# An antibody Fv against a CXXX repeat peptide modification system protein

The target is a CXXX repeat peptide modification system protein from Eubacteriales.

Target sequence: MMNHIKVGKVTVAEKNFMLPIYNRRASLEELILTVSEKVHPDLYGKINNDLASTRIEYDNWWQKMQQKYSWKVNQNGYWIMDFNTCEVMLNEECEQANV

Starting Fv, numbered sequentially along each chain: VH: QVQLVQSGGGVVQPRRSLRLSCAASGFTFSDYYMHWVRQAPGKGLEWVAVILDKLKLKYYADSVKGRFTVSRDNSKNTLYLQMNSLRAEDTSVYYCARGPGGGYGRSPPQYHFRTWGQGTLVTVSS VL: QPVLTQPPSASGSPGQRVTISCSGSSSDIEDLFINWYQQLPGTAPKLLIYSNNNRASGVPDRFSGSKSGTSASLAISGLQSEDEAVYYCAAFLMDISDSWVFGGGTKLTVL

In silico complex, binder last:
């Protein structure tokens, strides 16, 4: 069960900076699942390096947003952005008690 | 109850192998990056390895590259560390730890180890 | 060599306030989010502080974290005997390996 709270927005320019990084990460994550490291080690290595670099750009953007906006954080939560509205939500994964 | 329960430690001779296990419960295991962190006797914490969520991408500290392999079985909610070519300096308590949730579209700024296993002692001794 | 440097020990009397520092080279931690862990003897580390100054669930409000420039601090007010532990600062390094660094740890003695 997810609890979520709107914590803020980013500017259109900030969203436009992230959107290609987000799409590239998504594409590389799908691509690397189709390649065997044992069978195609060179191709796998290239995809892995590109993905790692893209993940660094992705993380840097979120860290810059956190520093600028200081949105609410939770121990078990994460932020997610709606690319249409530029709204940012704090989503909290509700850890299940044994019921 | 989020839990990480470890097994597989023991005493082994140098250049031998050992596999550690870390069984997870109480959360959606496949959504989280999983880590190994170790602590040599009388010393501090040292990060060892990470395996990403569904992608199973793997990264290692320089001290263990080429010798250790992290893996996961998401259907069994279990994290593994295969330790080959063991050395005396690998003697440590090994902890598994739950990292942040993975997947694109989520922020990473709350990176921390919020859940730890109980620790498993590995002693590499002639 | 760890990127994060902590004093190897600290001490205080019950009821007092103690601070534990965590520093990097000139700009190492300026862009990082610092976590603090408590390790009681014979146990796994426990998260105290995440993202510089946020207390983890169940952590008493006498524990607080801060970060300024190239240095972070853990403060413990109203010191109690059960606070005797080793305290580690830690951060995610924004590198290709998704690696983490821990400070060397500070052994806190309650006098």
């Amino acid at each position: 069960m997810m609890n979520h709270i709107k914590v803020g927005k980013v500017t259109v320019a900030e969203k436009n900076f992230m959107l290609p990084i987000y799409n590239r990460r998504a594409s590389l994550e799908e691509l690397i699942l189709t390649v065997s490291e044992k069978v195609h080690p060179d191709l796998y290595g290239k995809i892995n390096n590109d993905l790692a670099s893209t993940r660094i750009e992705y993380d840097n953007w979120w860290q810059k947003m956190q520093q600028k906006y200081s949105w609410k954080v939770n121990q078990n939560g994460y932020w997610i952005m709606d690319f249409n509205t530029c709204e940012v939500m704090l989503n909290e994964e509700c850890e299940q008690a044994n019921v | 109850q989020v839990q990480l329960v470890q097994s597989g430690g023991g005493v082994v001779q140098p250049r031998r192998s050992l596999r550690l296990s870390c069984a997870a419960s109480g959360f959606t295991f496949s959504d989280y990056y999983m880590h190994w962190v170790r602590q040599a006797p009388g010393k501090g914490l040292e990060w060892v390895a990470v395996i990403l969520d569904k992608l199973k991408l793997k990264y290692y500290a320089d001290s263990v590259k080429g010798r250790f392999t992290v893996s996961r079985d998401n259907s069994k909610n279990t994290l593994y560390l295969q330790m080959n070519s063991l050395r005396a300096e690998d003697t440590s308590v090994y902890y598994c730890a739950r990292g942040p949730g993975g997947g694109y579209g989520r922020s990473p700024p709350q990176y921390h180890f919020r859940t730890w296993g109980q620790g498993t002692l590995v002693t590499v001794s002639s | 060599q760890p990127v994060l440097t902590q004093p190897p020990s600290a001490s205080g009397s019950p009821g007092q306030r103690v601070t534990i520092s965590c520093s990097g080279s000139s700009s190492d931690i300026e862009d990082l989010f610092i976590n603090w862990y408590q390790q009681l003897p014979g146990t796994a580390p426990k998260l105290l502080i995440y993202s510089n100054n946020n207390r983890a669930s169940g952590v008493p409000d006498r524990f607080s974290g801060s970060k300024s420039g190239t240095s972070a601090s853990l403060a413990i007010s109203g010191l109690q005997s059960e606070d005797e532990a080793v305290y580690y600062c830690a951060a995610f390094l924004m590198d290709i390996s998704d690696s983490w660094v821990f400070g060397g740890g500070t052994k806190l003695t309650v006098l």

Every structure and binding effect here is a computed prediction, not a measurement.

## CDR-H3 and the neighbouring VL loops

Trial 1 changes VH tyrosine 104 to serine, VH glutamine 110 to proline and VL aspartate 95 to serine. In CDR-H3, Tyr104 lies against target helix residues Tyr22, Arg25, Ala26 and Glu29, and Gln110 against target Val73. Asp95, in CDR-L3, grazes target Ile56. Relative to the starting design, our first incumbent, the mutations make a roughly equivalent predicted binder and are dropped. All three new residues make only light contact, suggesting that the aromatic packing at VH 104 is dispensable here.

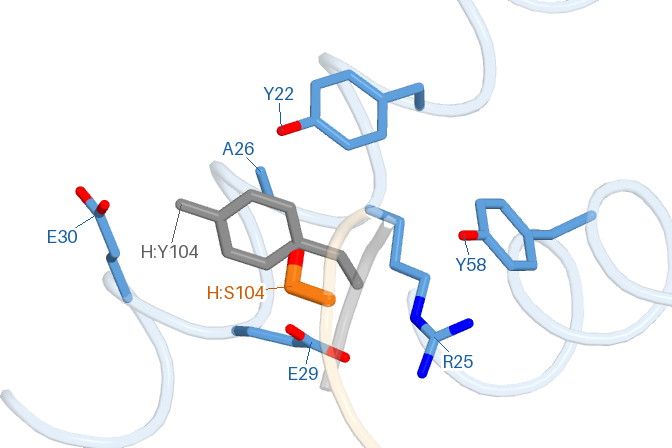
VH tyrosine 104 to serine beside target Tyr22, Arg25, Ala26 and Glu29, with the old side chain gray, the new one orange and the target blue. Dashes in these pictures mark polar contacts in a single prediction; some don't hold up in repeat predictions, and the text doesn't count them.

Trial 2 changes VL serine 51 to glycine, removing a CDR-L2 side chain that brushes target Gln66. Predicted binding suffers, and the incumbent stays. The variant cannot be placed reliably on the target. So faint a contact hardly explains this, though glycine may loosen the loop.

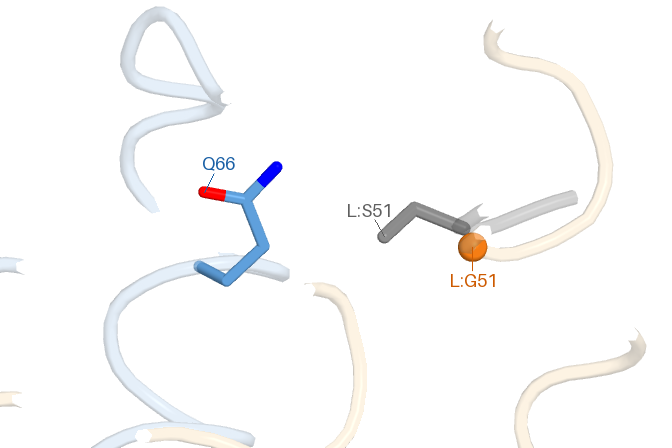
VL serine 51 to glycine, with target Gln66.

Trial 3 pairs VH tyrosine 104 to glycine with VL methionine 94 to leucine. Tyr104 has its helix contacts, and Met94, in CDR-L3, rests on target Asp59, Asn60 and Gln63. The predicted direction of binding is flat, so neither is kept. Gly104 scarcely reaches the target, while Leu94 still covers target Asp59 and Gln63, apparently an adequate nonpolar substitute.

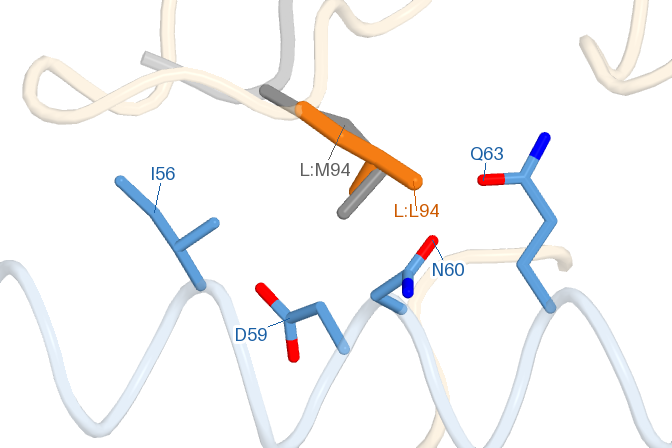
VL methionine 94 to leucine, with target Asp59, Asn60 and Gln63.

Trial 4 changes VH arginine 106 to leucine. This CDR-H3 residue packs against target Tyr78, and its backbone hydrogen-bonds to target Tyr58. Once leucine is introduced, the predicted interaction weakens, and arginine stays. No trustworthy binding arrangement emerges. Leucine could make the same backbone bond, so arginine's length or charge probably matters.

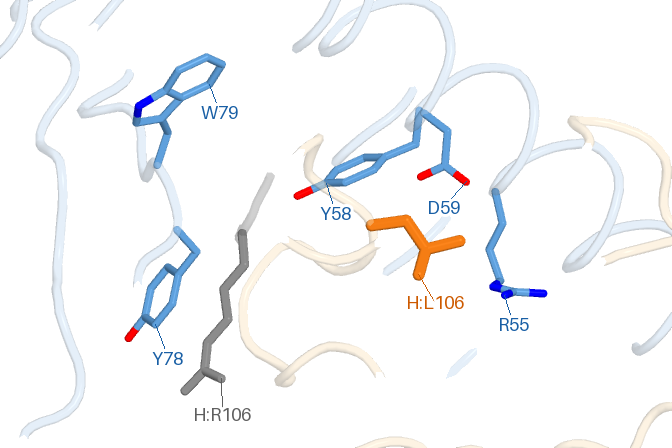
VH arginine 106 to leucine, with the variant laid onto the earlier design's pose beside target Tyr58 and Tyr78.

Trial 5 changes VH serine 107 to glycine, VL aspartate 31 to arginine and VL phenylalanine 92 to glutamine. Ser107 contacts target Trp62 and Trp79, bonding to the latter's backbone through both its hydroxyl and its own backbone. Asp31, in CDR-L1, skims target Gln63 and Gln67, and Phe92, in CDR-L3, skims target Asp59. Together the mutations make a better predicted binder, the new incumbent. Gly107 preserves the backbone pairing with the target strand, Arg31 gains a backbone hydrogen bond to target Gln67, and Gln92 has no stable contact. Credit cannot be divided, but the serine hydroxyl appears expendable.

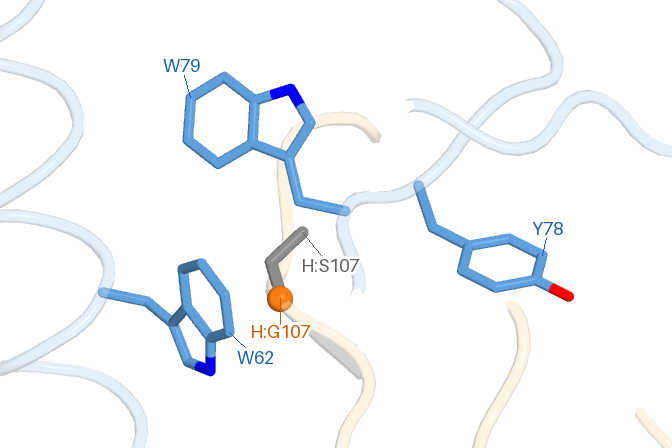
VH serine 107 to glycine, with target Trp62, Tyr78 and Trp79.

## The target's loops and flanking helices

Trial 6 changes VH leucine 52 to asparagine, VH arginine 114 to asparagine and VL tyrosine 50 to phenylalanine. Leu52, in CDR-H2, leans on target Arg55, and Arg114, in CDR-H3, hydrogen-bonds to target Asn76. Framework Tyr50 covers target Asn74 and Gln75 and bonds to the Gln75 backbone. Predicted binding declines, and the set is discarded. Asn114 still bonds to that loop, but Asn52 disengages and Phe50, lacking a hydroxyl, only packs. The Fv shifts, taking VH Leu55 off target Glu29 and Leu33, and VH Leu57 off target Leu51. These losses may outweigh new CDR-L3 contacts.

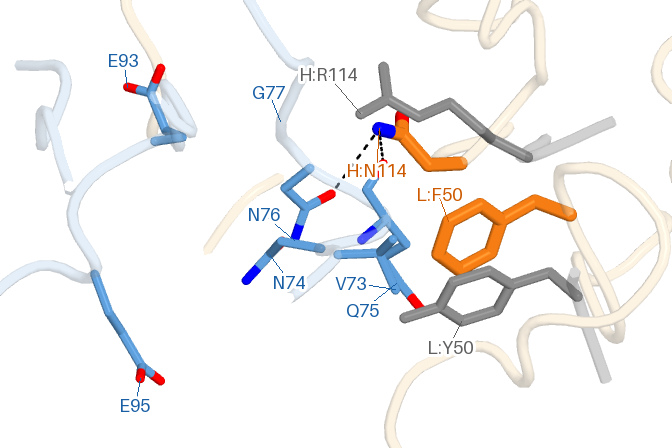
VH arginine 114 to asparagine and VL tyrosine 50 to phenylalanine, with target Asn74, Gln75 and Asn76.

Trial 7 changes VH tyrosine 104 to phenylalanine and VL serine 57 to valine. Tyr104 now sits on target Ala26 and Glu29, and the backbone of Ser57, in CDR-L2, bonds to target Gln75. Binding moves neither clearly up nor down in the prediction, and the incumbent stands. Phe104 packs against target Tyr22, Arg25 and Ala26, and Val57 keeps the backbone bond. Neither hydroxyl seems necessary.

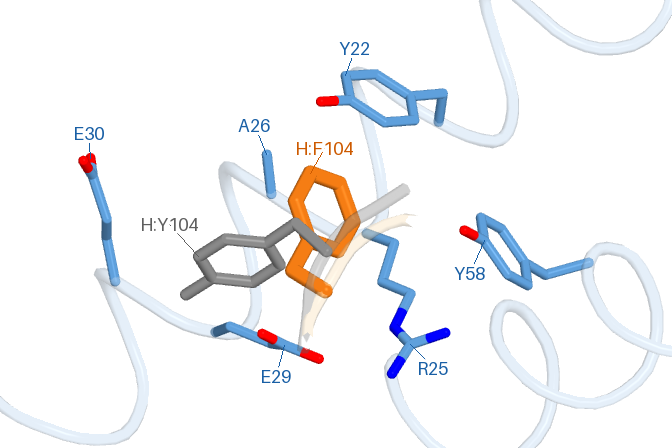
VH tyrosine 104 to phenylalanine, with target Tyr22, Arg25, Ala26 and Glu29.

Trial 8 changes VL serine 97 to proline, where CDR-L3 just reaches target Ala52 and Ile56. With proline in place, the predicted interaction strengthens, and the mutation is carried forward. Pro97 packs against both residues. Its nonpolar ring probably suits this hydrophobic helix patch better than a hydroxyl does, and may also stiffen the loop.

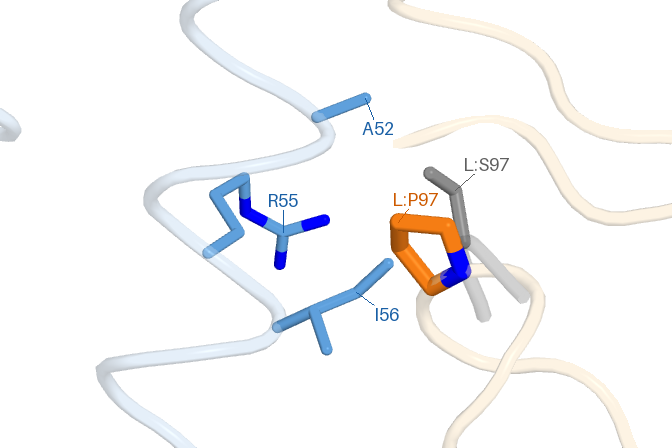
VL serine 97 to proline, with target Ala52, Arg55 and Ile56.

Trial 9 changes VH leucine 52 to phenylalanine, VH tyrosine 104 to histidine and VL glutamate 30 to methionine. In this incumbent, Leu52 grazes target Arg55, Tyr104 has no persistent contact, and Glu30, in CDR-L1, grazes target Gln67. The mutations make a poorer predicted binder and are set aside. His104 hydrogen-bonds to target Tyr22 and Glu29, and Met30 remains marginal. Phe52 loses touch, and VH Leu55 leaves target Leu33. As in trial 6, replacing Leu52 accompanies a disturbed CDR-H2, although neither trial isolates it.

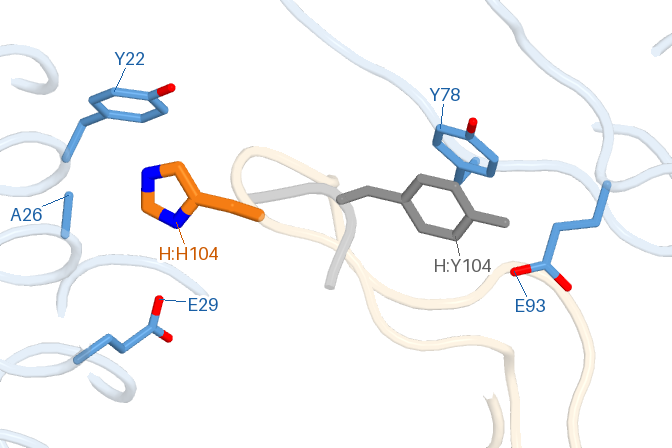
VH tyrosine 104 to histidine, with target Tyr22, Ala26 and Glu29.

Trial 10 changes VH arginine 114 to aspartate. The arginine hydrogen-bonds to target Asn76 and forms salt bridges with target Glu93 and Glu95. Predicted binding is essentially unaffected, and arginine is retained. Asp114 merely brushes target Asn76, and VH Arg98 also loses its bridge to target Glu95. These charge pairs may contribute little because water competes for them.

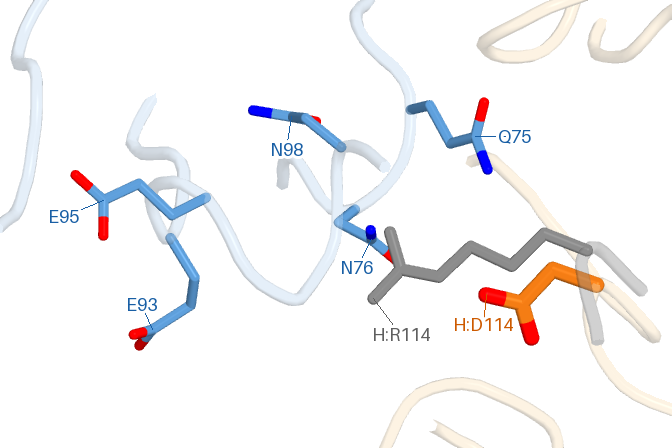
VH arginine 114 to aspartate, with target Asn76, Glu93 and Glu95.

## CDR-H2 and CDR-L1

Trial 11 changes VH tyrosine 59 to arginine, VH proline 109 to glycine and VL leucine 32 to alanine. All touch lightly: Tyr59 (CDR-H2) at target Asn48, Ala52 and Arg55, Pro109 (CDR-H3) at target Gly77 and Tyr78, and Leu32 (CDR-L1) at target Gln63. The predicted direction is steeply downward, and none is kept. Arg59 and Ala32 make no lasting contact, Gly109 stays marginal, and VH Arg114 loses its bond to target Asn76. These small losses explain little. Repulsion from target Arg55 or a floppier CDR-H3 could contribute.

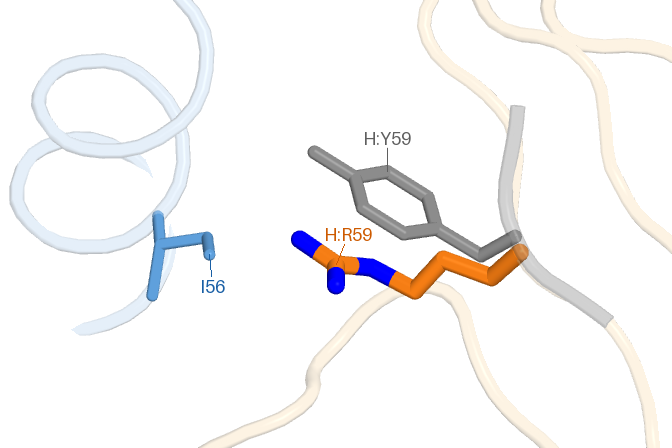
VH tyrosine 59 to arginine, with the old binder laid onto the new pose and target Ile56 shown.

Trial 12 changes VH leucine 57 to tyrosine, VH arginine 114 to lysine and VL arginine 31 to tyrosine. Leu57, in CDR-H2, meets target Leu51, Arg114 has its polar contacts, and Arg31 skims target Gln63 and Gln67. Once these are introduced, the predicted interaction weakens sharply, so the incumbent remains. Tyr57 still meets target Leu51, Lys114 holds target Asn76 and Glu95, and Tyr31 packs against target Gln67. However, VH Tyr33 loses its hydrogen bond to target Arg55, perhaps disturbed by the bulkier residue 57. Trial 10 makes position 114 a less likely cause.

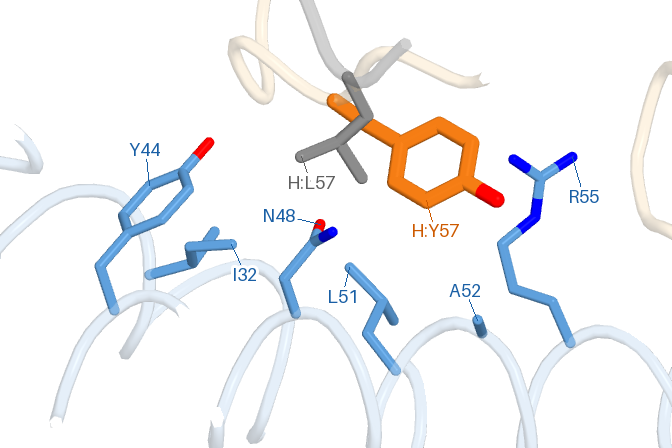
VH leucine 57 to tyrosine, with target Ile32, Leu51 and Arg55.

Trial 13 changes VH lysine 54 to arginine and VL leucine 32 to asparagine. Lys54, in CDR-H2, has no regular partner, and Leu32 grazes target Gln63. The pair makes a better predicted binder and becomes the incumbent. Arg54 just reaches target Leu33, and the Asn32 backbone hydrogen-bonds to target Gln66. CDR-H3 also engages further: VH Pro108 packs against target Trp79, while VH Gln110 contacts target Tyr78 and bonds to the target Asn74 backbone. The benefit may therefore be partly indirect, and neither mutation can claim it alone.

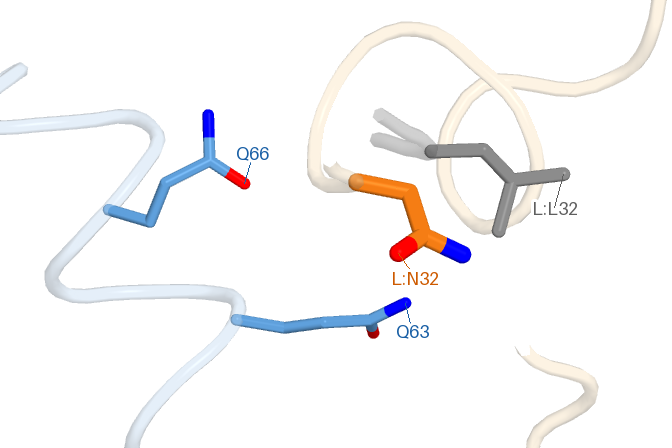
VL leucine 32 to asparagine, with target Gln63 and Gln66.

Trial 14 changes VH arginine 114 to histidine and VL phenylalanine 33 to isoleucine. Arg114 engages target Asn76 and Glu95, while Phe33, in CDR-L1, spans target Gln66, Val73 and Trp79. Predicted binding suffers badly, and both are rejected. His114 bonds to target Gln75 instead, and Ile33 retains only target Gln66. VH Gln110 loses its recent gains, and VL Ser51 leaves target Val73. Since position 114 tolerated aspartate, the likelier cause is losing the broad ring at VL 33.

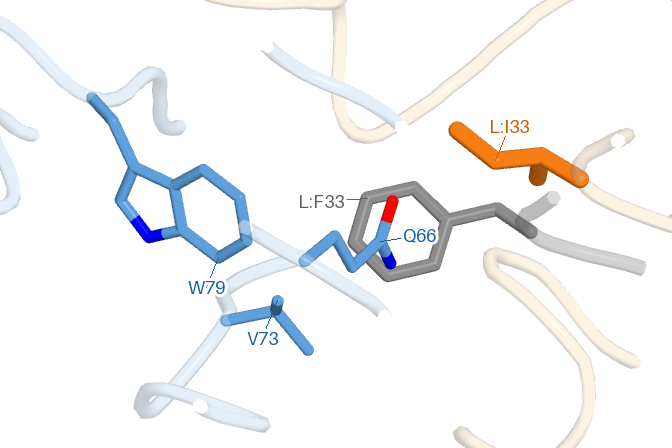
VL phenylalanine 33 to isoleucine, with target Gln66, Val73 and Trp79.

## CDR-H1 and CDR-H3

Trial 15 changes VH tyrosine 33 to glutamate and VH tyrosine 104 to glycine. Tyr33, in CDR-H1, hydrogen-bonds to target Arg55, and Tyr104 lies on target Ala26 and Glu29. The predicted direction is strongly downward, and both tyrosines stay. Glu33 forms no stable contact despite its complementary charge, perhaps because it is too short, and Gly104 only skims target Tyr58. Glycine 104 was tolerated in trial 3, so suspicion falls on position 33, though the background has since changed.

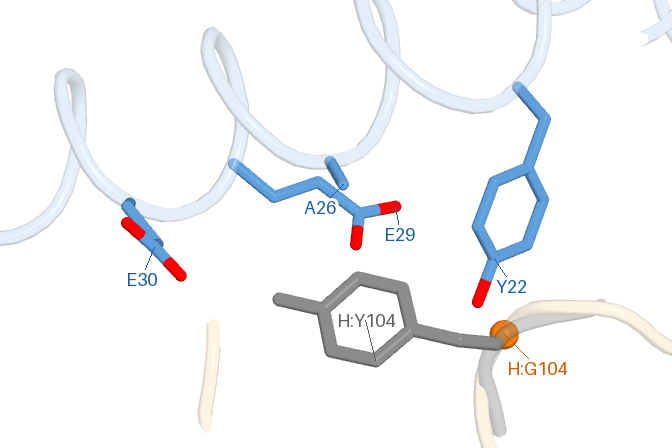
VH tyrosine 104 to glycine, with target Tyr22, Ala26, Glu29 and Glu30.

Trial 16 combines VH tyrosine 104 to glycine with VH proline 109 to leucine. Tyr104 again rests on target Ala26 and Glu29, while Pro109 has no consistent contact. With these mutations, the predicted interaction weakens, and the incumbent holds. Gly104 barely reaches target Ile80, yet Leu109 packs against target Trp62, Gln63, Gln66 and Trp79. Added contact need not help: proline may serve to shape CDR-H3, which also fits trial 11, although neither trial tests it alone.

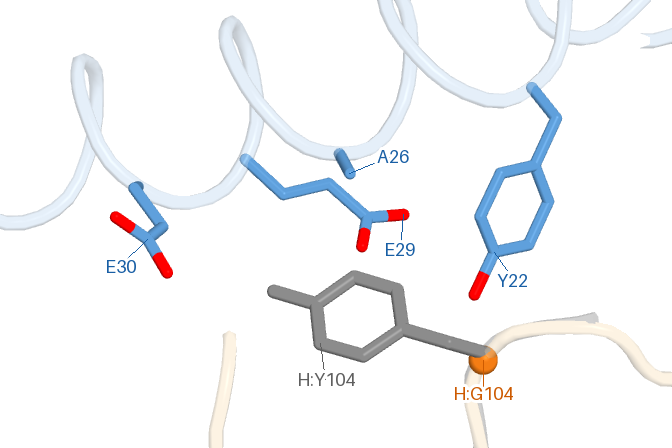
VH tyrosine 104 to glycine, shown beside target Ala26 and Glu29.

## What the target wants from a binder

The best design comes from trial 13 and is predicted to bind far better than the start, with a confidently modelled interface. It carries VH Arg54 and Gly107, and VL Arg31, Asn32, Gln92 and Pro97.

Final Fv: VH: QVQLVQSGGGVVQPRRSLRLSCAASGFTFSDYYMHWVRQAPGKGLEWVAVILDRLKLKYYADSVKGRFTVSRDNSKNTLYLQMNSLRAEDTSVYYCARGPGGGYGRGPPQYHFRTWGQGTLVTVSS VL: QPVLTQPPSASGSPGQRVTISCSGSSSDIERNFINWYQQLPGTAPKLLIYSNNNRASGVPDRFSGSKSGTSASLAISGLQSEDEAVYYCAAQLMDIPDSWVFGGGTKLTVL

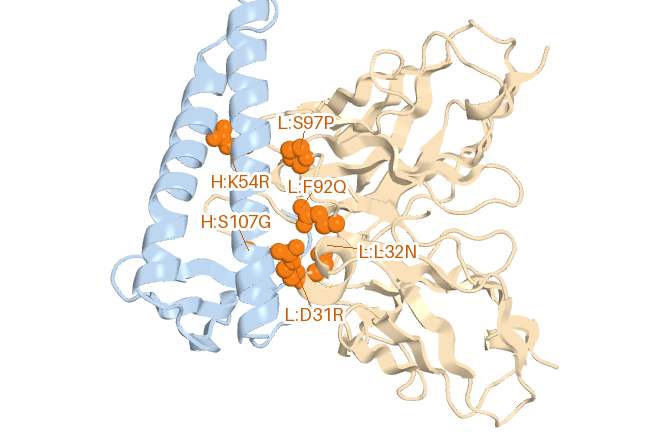
The final complex, with the target pale blue, the binder pale orange and side chains that differ from the start as orange spheres.

The predictions favor a CDR-H3 whose backbone bonds to target Tyr58, Trp62 and Trp79. VH 106 suits arginine, which packs against target Tyr78 and finally bridges to target Glu93. Glycine suffices at VH 107, and VH Pro108 covers the target's tryptophans. VL 97 favors a compact nonpolar ring against target Ala52 and Ile56, the only gain traced to a single mutation.

With less certainty, they favor an aromatic at VL 33 over target Val73 and Trp79, tyrosine at VH 33 for target Arg55, proline at VH 109, leucines at VH 52 and 57, and CDR-L1 hydrogen bonds to target Gln66 and Gln67. VH 104 and 114 appear more permissive than their contacts suggest.

The clearest things to avoid are glycine at VL 51 and leucine at VH 106. More broadly, the predictions discourage trading away residues that may shape a loop merely to gain contacts.